# Fitting a nanobody to a DUF4248 protein

The target is a DUF4248 domain-containing protein from Marinilabilia, and the sequence used here may be just one domain of it.

Target sequence: MEVKIKGCVPKSLFARMYMREGVYARPVEAFTRMLKESREVMDKLRAAGYAPTHKTLTPKQAQIVIDHFGLPDIDSPETKKYFSCSTTVTPSKS

The site combines helices and loops. The target's Tyr18, Met19, Tyr24, Met34 and Phe69 offer nonpolar surface, Arg20 and Glu37 offer charge, and a loop runs from Gly70 to Asp73. The binder is a 113-residue nanobody, numbered sequentially along its chain rather than by an antibody scheme.

Starting binder: EVQLVESGGGVVQPGGSLRLSCVASRISYSLDVAAWYRQTPGNQRDWLATILFNGTTSYADSVKGRFTVSRDNAKNTVYLQMNSLRPEDTALYYCRDLPNGYWGQGTLVTVSS

Nobody has measured binding here, so all structures and outcomes are computed predictions. Each design is built from and compared with the reference, the best design so far.

## Around the target's Arg20 and Tyr24

Should D32R+L52I be made, recognition of the target is predicted to deteriorate sharply. In the reference, Asp32 in the binder's CDR1 forms a salt bridge with the target's Arg20, and Leu52 in CDR2 rests against the target's Tyr18. The mutant has no reliable pose. Setting one arginine against another is a plausible cause, though the two mutations cannot be separated.

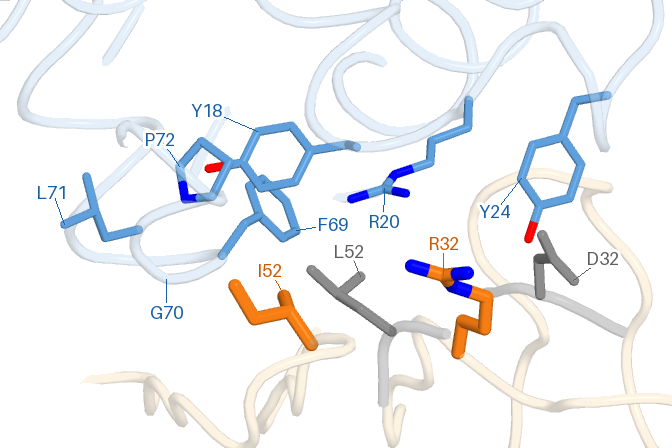
D32R+L52I near the target's Tyr18, Arg20 and Tyr24, with old side chains in gray, new ones in orange and target residues in blue. The close-ups each come from a single predicted structure, whose polar contacts are dashed; the text goes by what most predictions agree on, which may be fewer bonds.

F53D in the binder's CDR2: likely a far poorer binder than the reference. Phe53 lies against the target's Arg20, and with aspartate the model cannot place the nanobody with confidence. An acid might seem a natural partner for arginine, but this spot apparently needs the ring's broad surface.

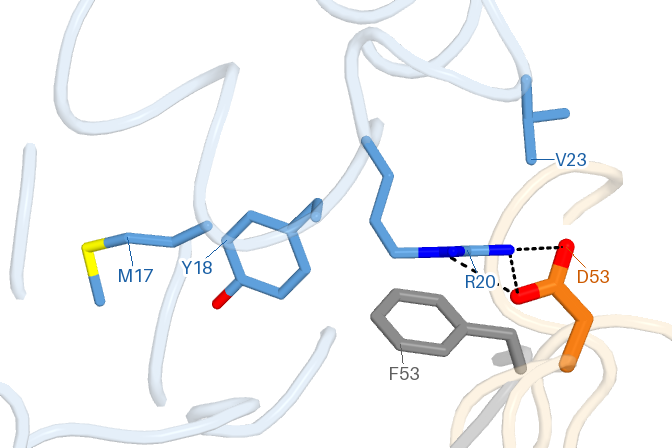
F53D beside the target's Tyr18, Arg20 and Val23.

The predicted binding call for S30D+P99S is a loss. Ser30 in CDR1 hydrogen bonds to the target's Arg20, while Pro99 in CDR3 nestles against the target's Met19, Tyr24 and Ala30. No dependable pose emerges. Serine would offer less nonpolar surface and rigidity than proline, but either mutation could be responsible.

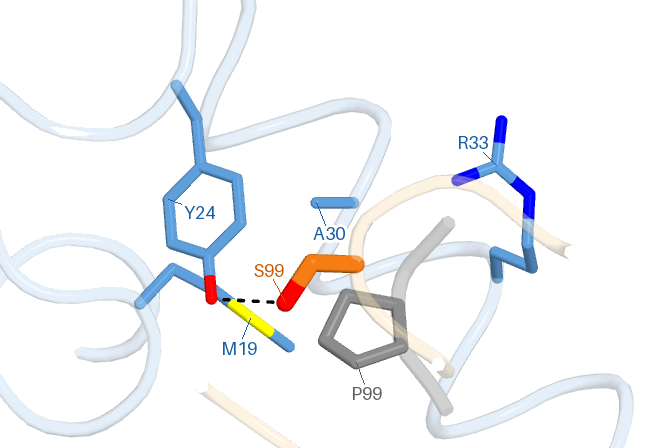
P99S among the target's Met19, Tyr24, Ala30 and Arg33.

With D32L, recognition is expected to fall steeply. Besides its salt bridge, the binder's Asp32 touches the target's Val23 and Tyr24, and the mutant's placement is uncertain. Leucine is similar in size and could suit those neighbors, so the missing negative charge is the likely problem.

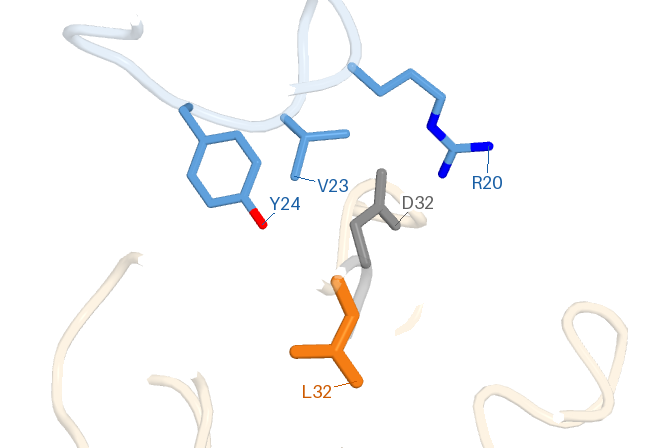
D32L, laid onto the reference pose, with the target's Arg20, Val23 and Tyr24.

F53H+P99L: likely a poorer binder than the reference. The binder's ring against the target's Arg20 becomes smaller and more polar, and its proline by the target's Met19 and Tyr24 gives way to a longer, flexible residue. The pose is too uncertain to show which matters.

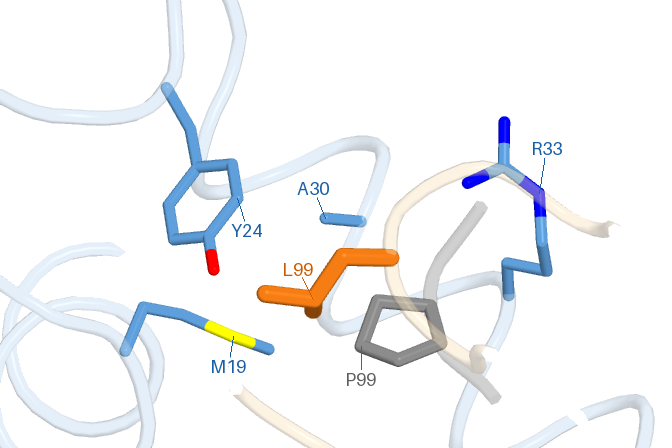
P99L with the target's Met19, Tyr24, Ala30 and Arg33.

For F53M, the computed call is a loss. Again no trustworthy pose replaces the contact with the target's Arg20. The drop is smaller than with aspartate, suggesting that a nonpolar chain does part of the job, while a flat aromatic face better suits arginine's planar tip.

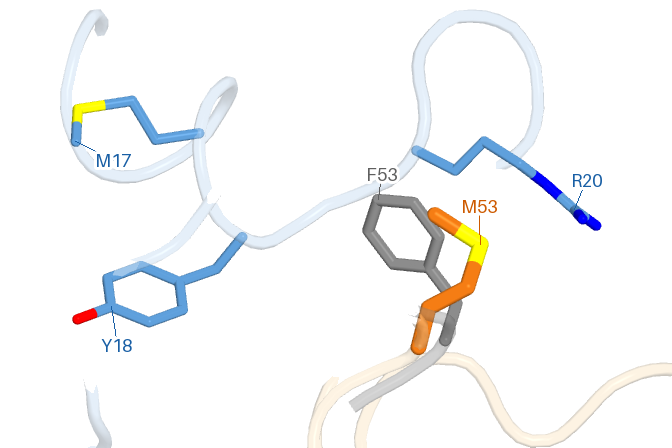
F53M next to the target's Met17, Tyr18 and Arg20.

Should D32E+T56S be made, recognition is predicted to improve. The binder's Glu32 keeps the salt bridge to the target's Arg20 and the contacts with Val23 and Tyr24. In CDR2, Thr56 only grazes the target, whereas the smaller Ser56 settles against the target's Gly70 and hydrogen bonds to the backbone of Leu71.

Elsewhere, the binder's Asn54 also bonds to that backbone, its Leu52 reaches the target's Gly70, and its framework Asp46 pairs with the target's Arg39, although its Ser30 lets go of Arg20. Neither mutation can claim the credit alone, and both carry forward in the new reference.

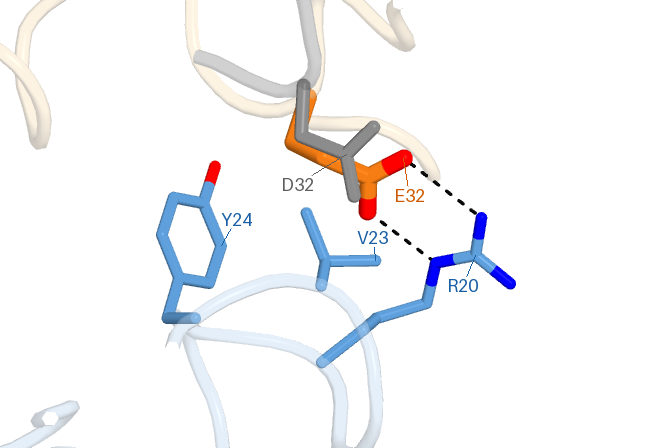
D32E facing the target's Arg20, Val23 and Tyr24.

## The nonpolar patch and the loop beside it

V33I in CDR1: likely a better binder than the reference. Valine hardly reaches the target, while isoleucine makes real contact with the target's Tyr18, Met19 and Met34. One extra carbon seems to fill a small greasy gap, and Ile33 joins the reference.

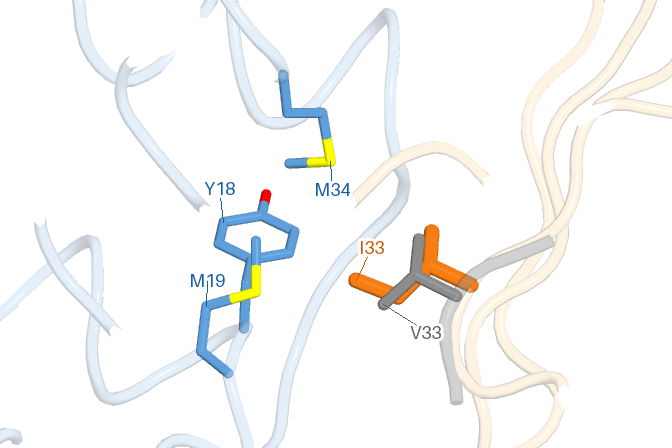
V33I among the target's Tyr18, Met19 and Met34.

The predicted call for L52N is no change. The binder's Leu52 by now lies against the target's Tyr18 and the stretch from Phe69 to Pro72. Asparagine trades that packing for a hydrogen bond to the backbone of the target's Leu71, and the binder's Phe53 picks up contacts with the target's Tyr18 and Asp73. The exchange looks even, and the reference keeps leucine.

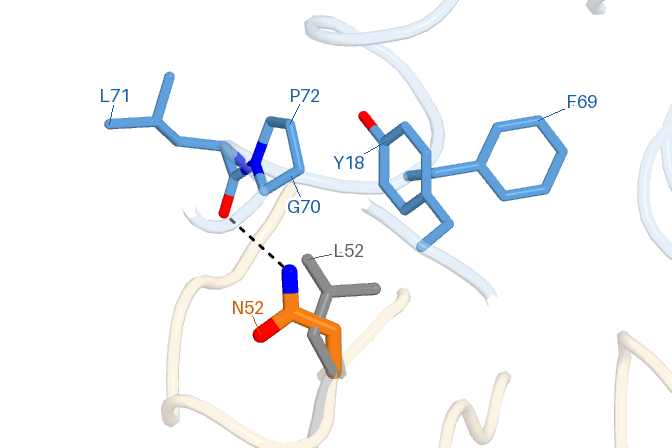
L52N with the target's Tyr18 and the Phe69 to Pro72 stretch.

With I33Y, recognition is expected to deteriorate badly. Tyrosine still touches the target's Tyr18 but loses both Met19 and Met34, and the salt bridge between the binder's Asp46 and the target's Arg39 disappears. A gap that suits isoleucine better than valine probably has no room for a ring.

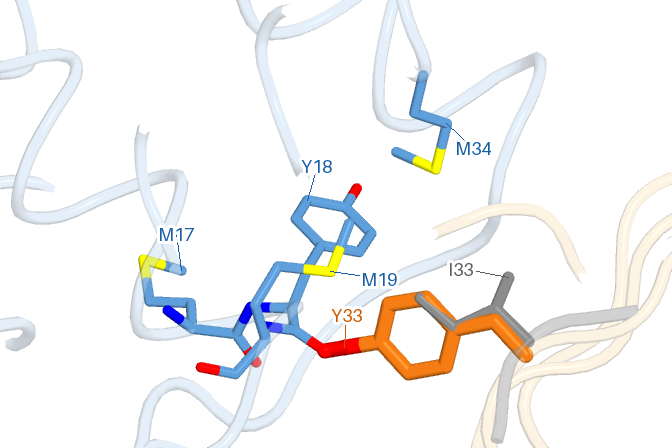
I33Y beside the target's Tyr18, Met19 and Met34.

## CDR2 along the target's surface

F53D, now on the updated reference: likely a far poorer binder. As before, replacing the ring against the target's Arg20 leaves no credible pose. The contacts gained elsewhere apparently cannot make up for it.

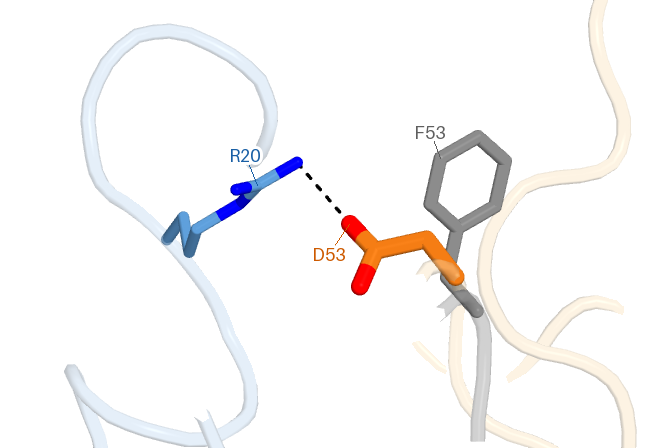
F53D next to the target's Arg20.

The computed call for T50D+F53L is a large loss. The binder's Thr50 hydrogen bonds to the backbone of the target's His68 and touches Phe69. The mutant cannot be placed reliably. It puts a charge beside a nonpolar ring and also removes the aromatic partner of the target's Arg20, and either could be costly.

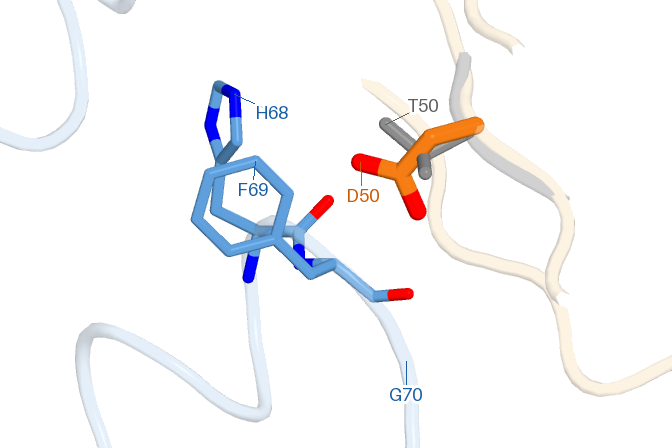
T50D, laid onto the reference pose, near the target's His68, Phe69 and Gly70.

Should L52D+S58V be made, recognition is predicted to drop sharply. Leu52 is the binder's broad contact with the target's Phe69 to Pro72 stretch, and Ser58 hydrogen bonds to the backbone of the target's Asp67 and His68. No convincing pose remains. Since neutral asparagine is tolerated at 52, burying a charge there is suspect, as is crowding by a branched valine at 58.

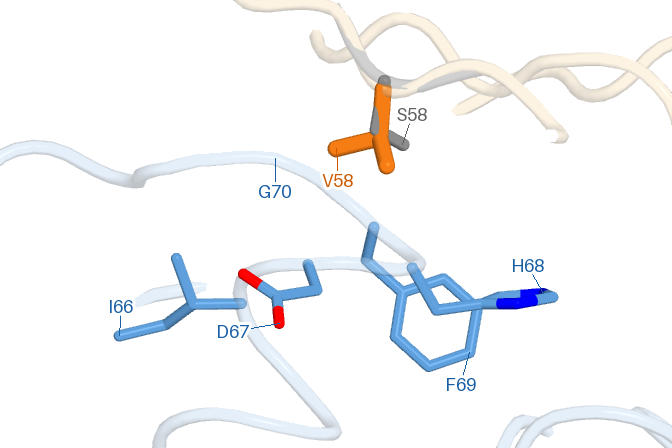
S58V, laid onto the reference pose, along the target's Ile66 to Gly70.

L52W: likely a much poorer binder than the reference. Tryptophan keeps the target's Tyr18 and Phe69 and reaches Met34, but gives up Gly70, Leu71 and Pro72, and the whole pose shifts. The binder's Ile33 loses the target's Met34, and its Glu32 swaps packing against the target's Val23 and Tyr24 for a hydrogen bond to Tyr24. The large ring seems to push its neighbors out of place.

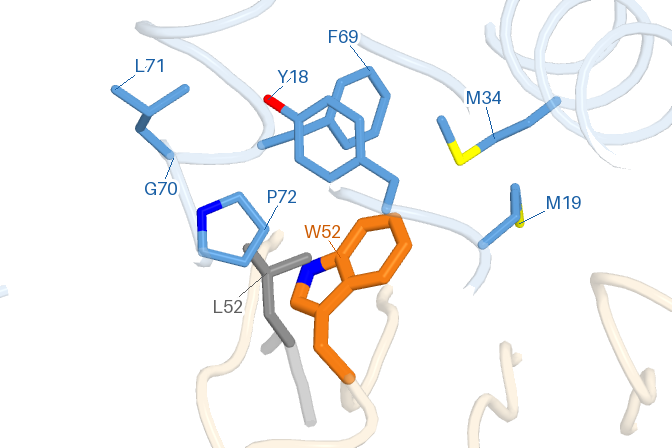
L52W among the target's Tyr18, Met34 and Phe69 to Pro72.

## CDR3 and CDR2, from the target's Met34 to Asp73

The predicted call for L98F+P99V in CDR3 is a loss. Phe98 keeps leucine's contacts with the target's Met34 and Phe69 and adds His68. Val99 still touches the target's Met19 and Tyr24, but loses proline's contact with Met34 and its backbone hydrogen bond to Arg33. The binder's Ser58 also loses its bond to the target's His68. Proline may hold the loop in a useful shape, though it is never replaced on its own.

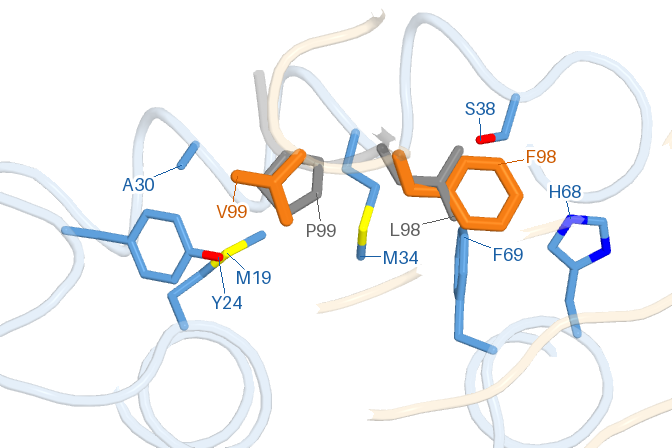
L98F+P99V with the target's Met19, Tyr24, Met34, His68 and Phe69.

With T57S+S58G in CDR2, recognition is expected to improve. Position 57 only brushes the target before and after, and Gly58 gives up serine's hydrogen bonds to the backbone of the target's Asp67 and His68. The contacts do not explain the gain, although smaller residues might let this strand sit more comfortably. Both mutations enter the reference.

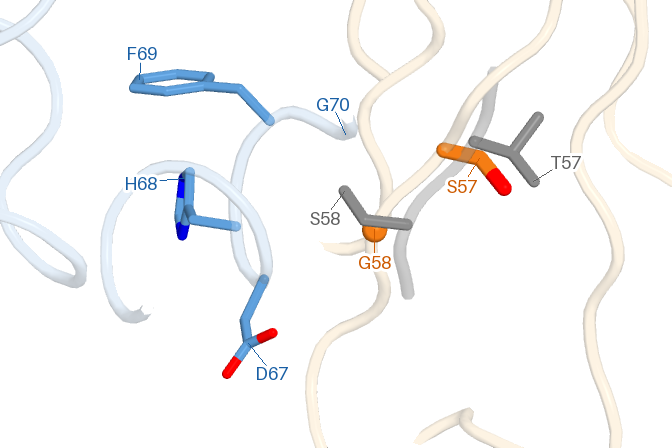
T57S+S58G alongside the target's Asp67, His68, Phe69 and Gly70.

L52F+F53E: likely a far poorer binder than the reference. The binder's leucine against the target's loop becomes a ring, its ring against the target's Arg20 becomes an acid, and the pose is unresolved. Each mutation echoes an earlier one that fares badly alone, L52W and F53D, so both may contribute.

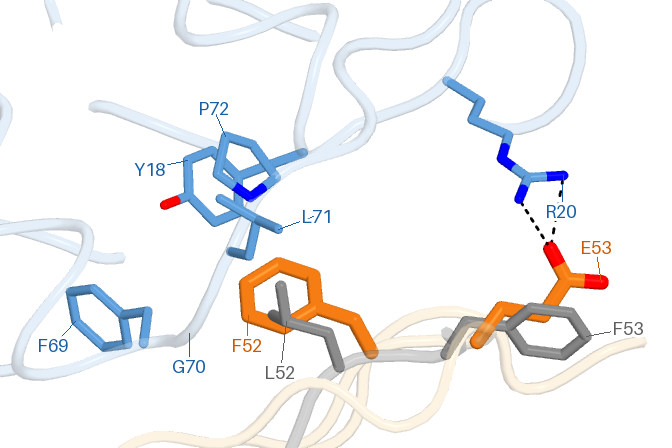
L52F+F53E near the target's Tyr18, Arg20 and Phe69 to Pro72.

The computed call for N54R+R96K is a large loss. In CDR2, Asn54 hydrogen bonds to the target's Asp73 and the backbone of Leu71, whereas Arg54 makes only a salt bridge to Asp73. In CDR3, Lys96 keeps arginine's salt bridge to the target's Glu37 but not its bond to that residue's backbone. The binder's Leu52 also slips off the target's Leu71 and Pro72. Charge pairing seems a poor substitute for these precise contacts, though the blame cannot be divided.

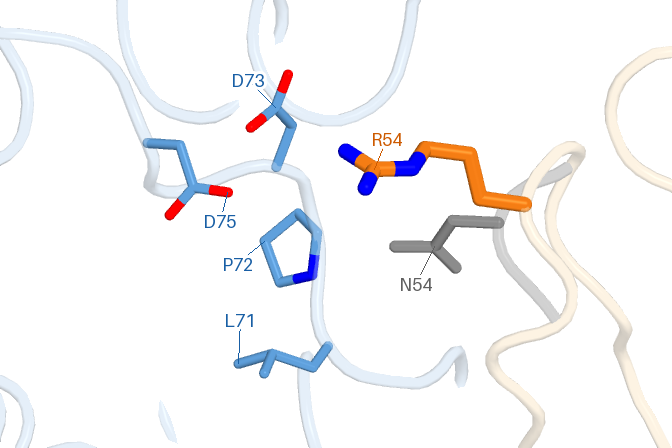
N54R beside the target's Leu71, Pro72, Asp73 and Asp75.

## What this target wants

The best design carries D32E+V33I+T56S+T57S+S58G. It is predicted to bind far better than the starting nanobody, with a confidently modelled interface.

Final binder: EVQLVESGGGVVQPGGSLRLSCVASRISYSLEIAAWYRQTPGNQRDWLATILFNGSSGYADSVKGRFTVSRDNAKNTVYLQMNSLRPEDTALYYCRDLPNGYWGQGTLVTVSS

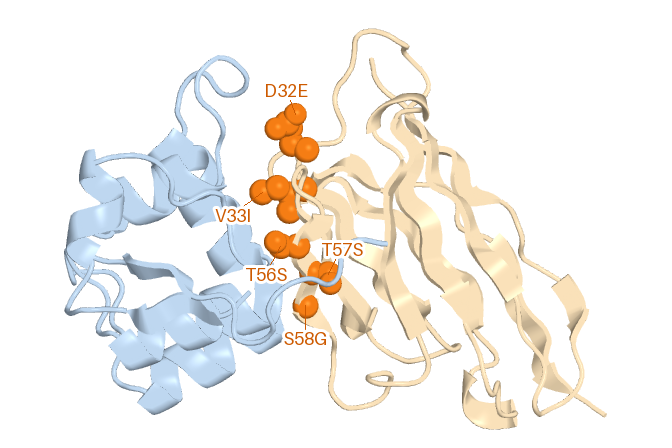
The final complex, with the target in pale blue, the binder in pale orange and side chains that differ from the start as orange spheres.

At the target's Arg20, the predictions favor an acid at binder position 32 and phenylalanine at 53. On the nonpolar patch, they favor isoleucine at 33, which reaches the target's Tyr18, Met19 and Met34. The binder's Leu98 and Pro99 cover the same patch and are worth keeping, though they are only changed in paired mutations.

Along the target's Phe69 to Asp73 stretch, the predictions favor compact, uncharged residues: leucine or asparagine at binder position 52 and, on evidence from pairs, Thr50, Asn54, Ser56, Ser57 and Gly58. The binder's Arg96 and Asp46 complete the modelled interface with salt bridges to the target's Glu37 and Arg39.

The predictions argue against removing the charge at binder position 32, trading the ring at 53 for an acid or a flexible chain, and forcing large aromatics into 33 or 52. They favor modest adjustments of size that preserve the existing charge pairs.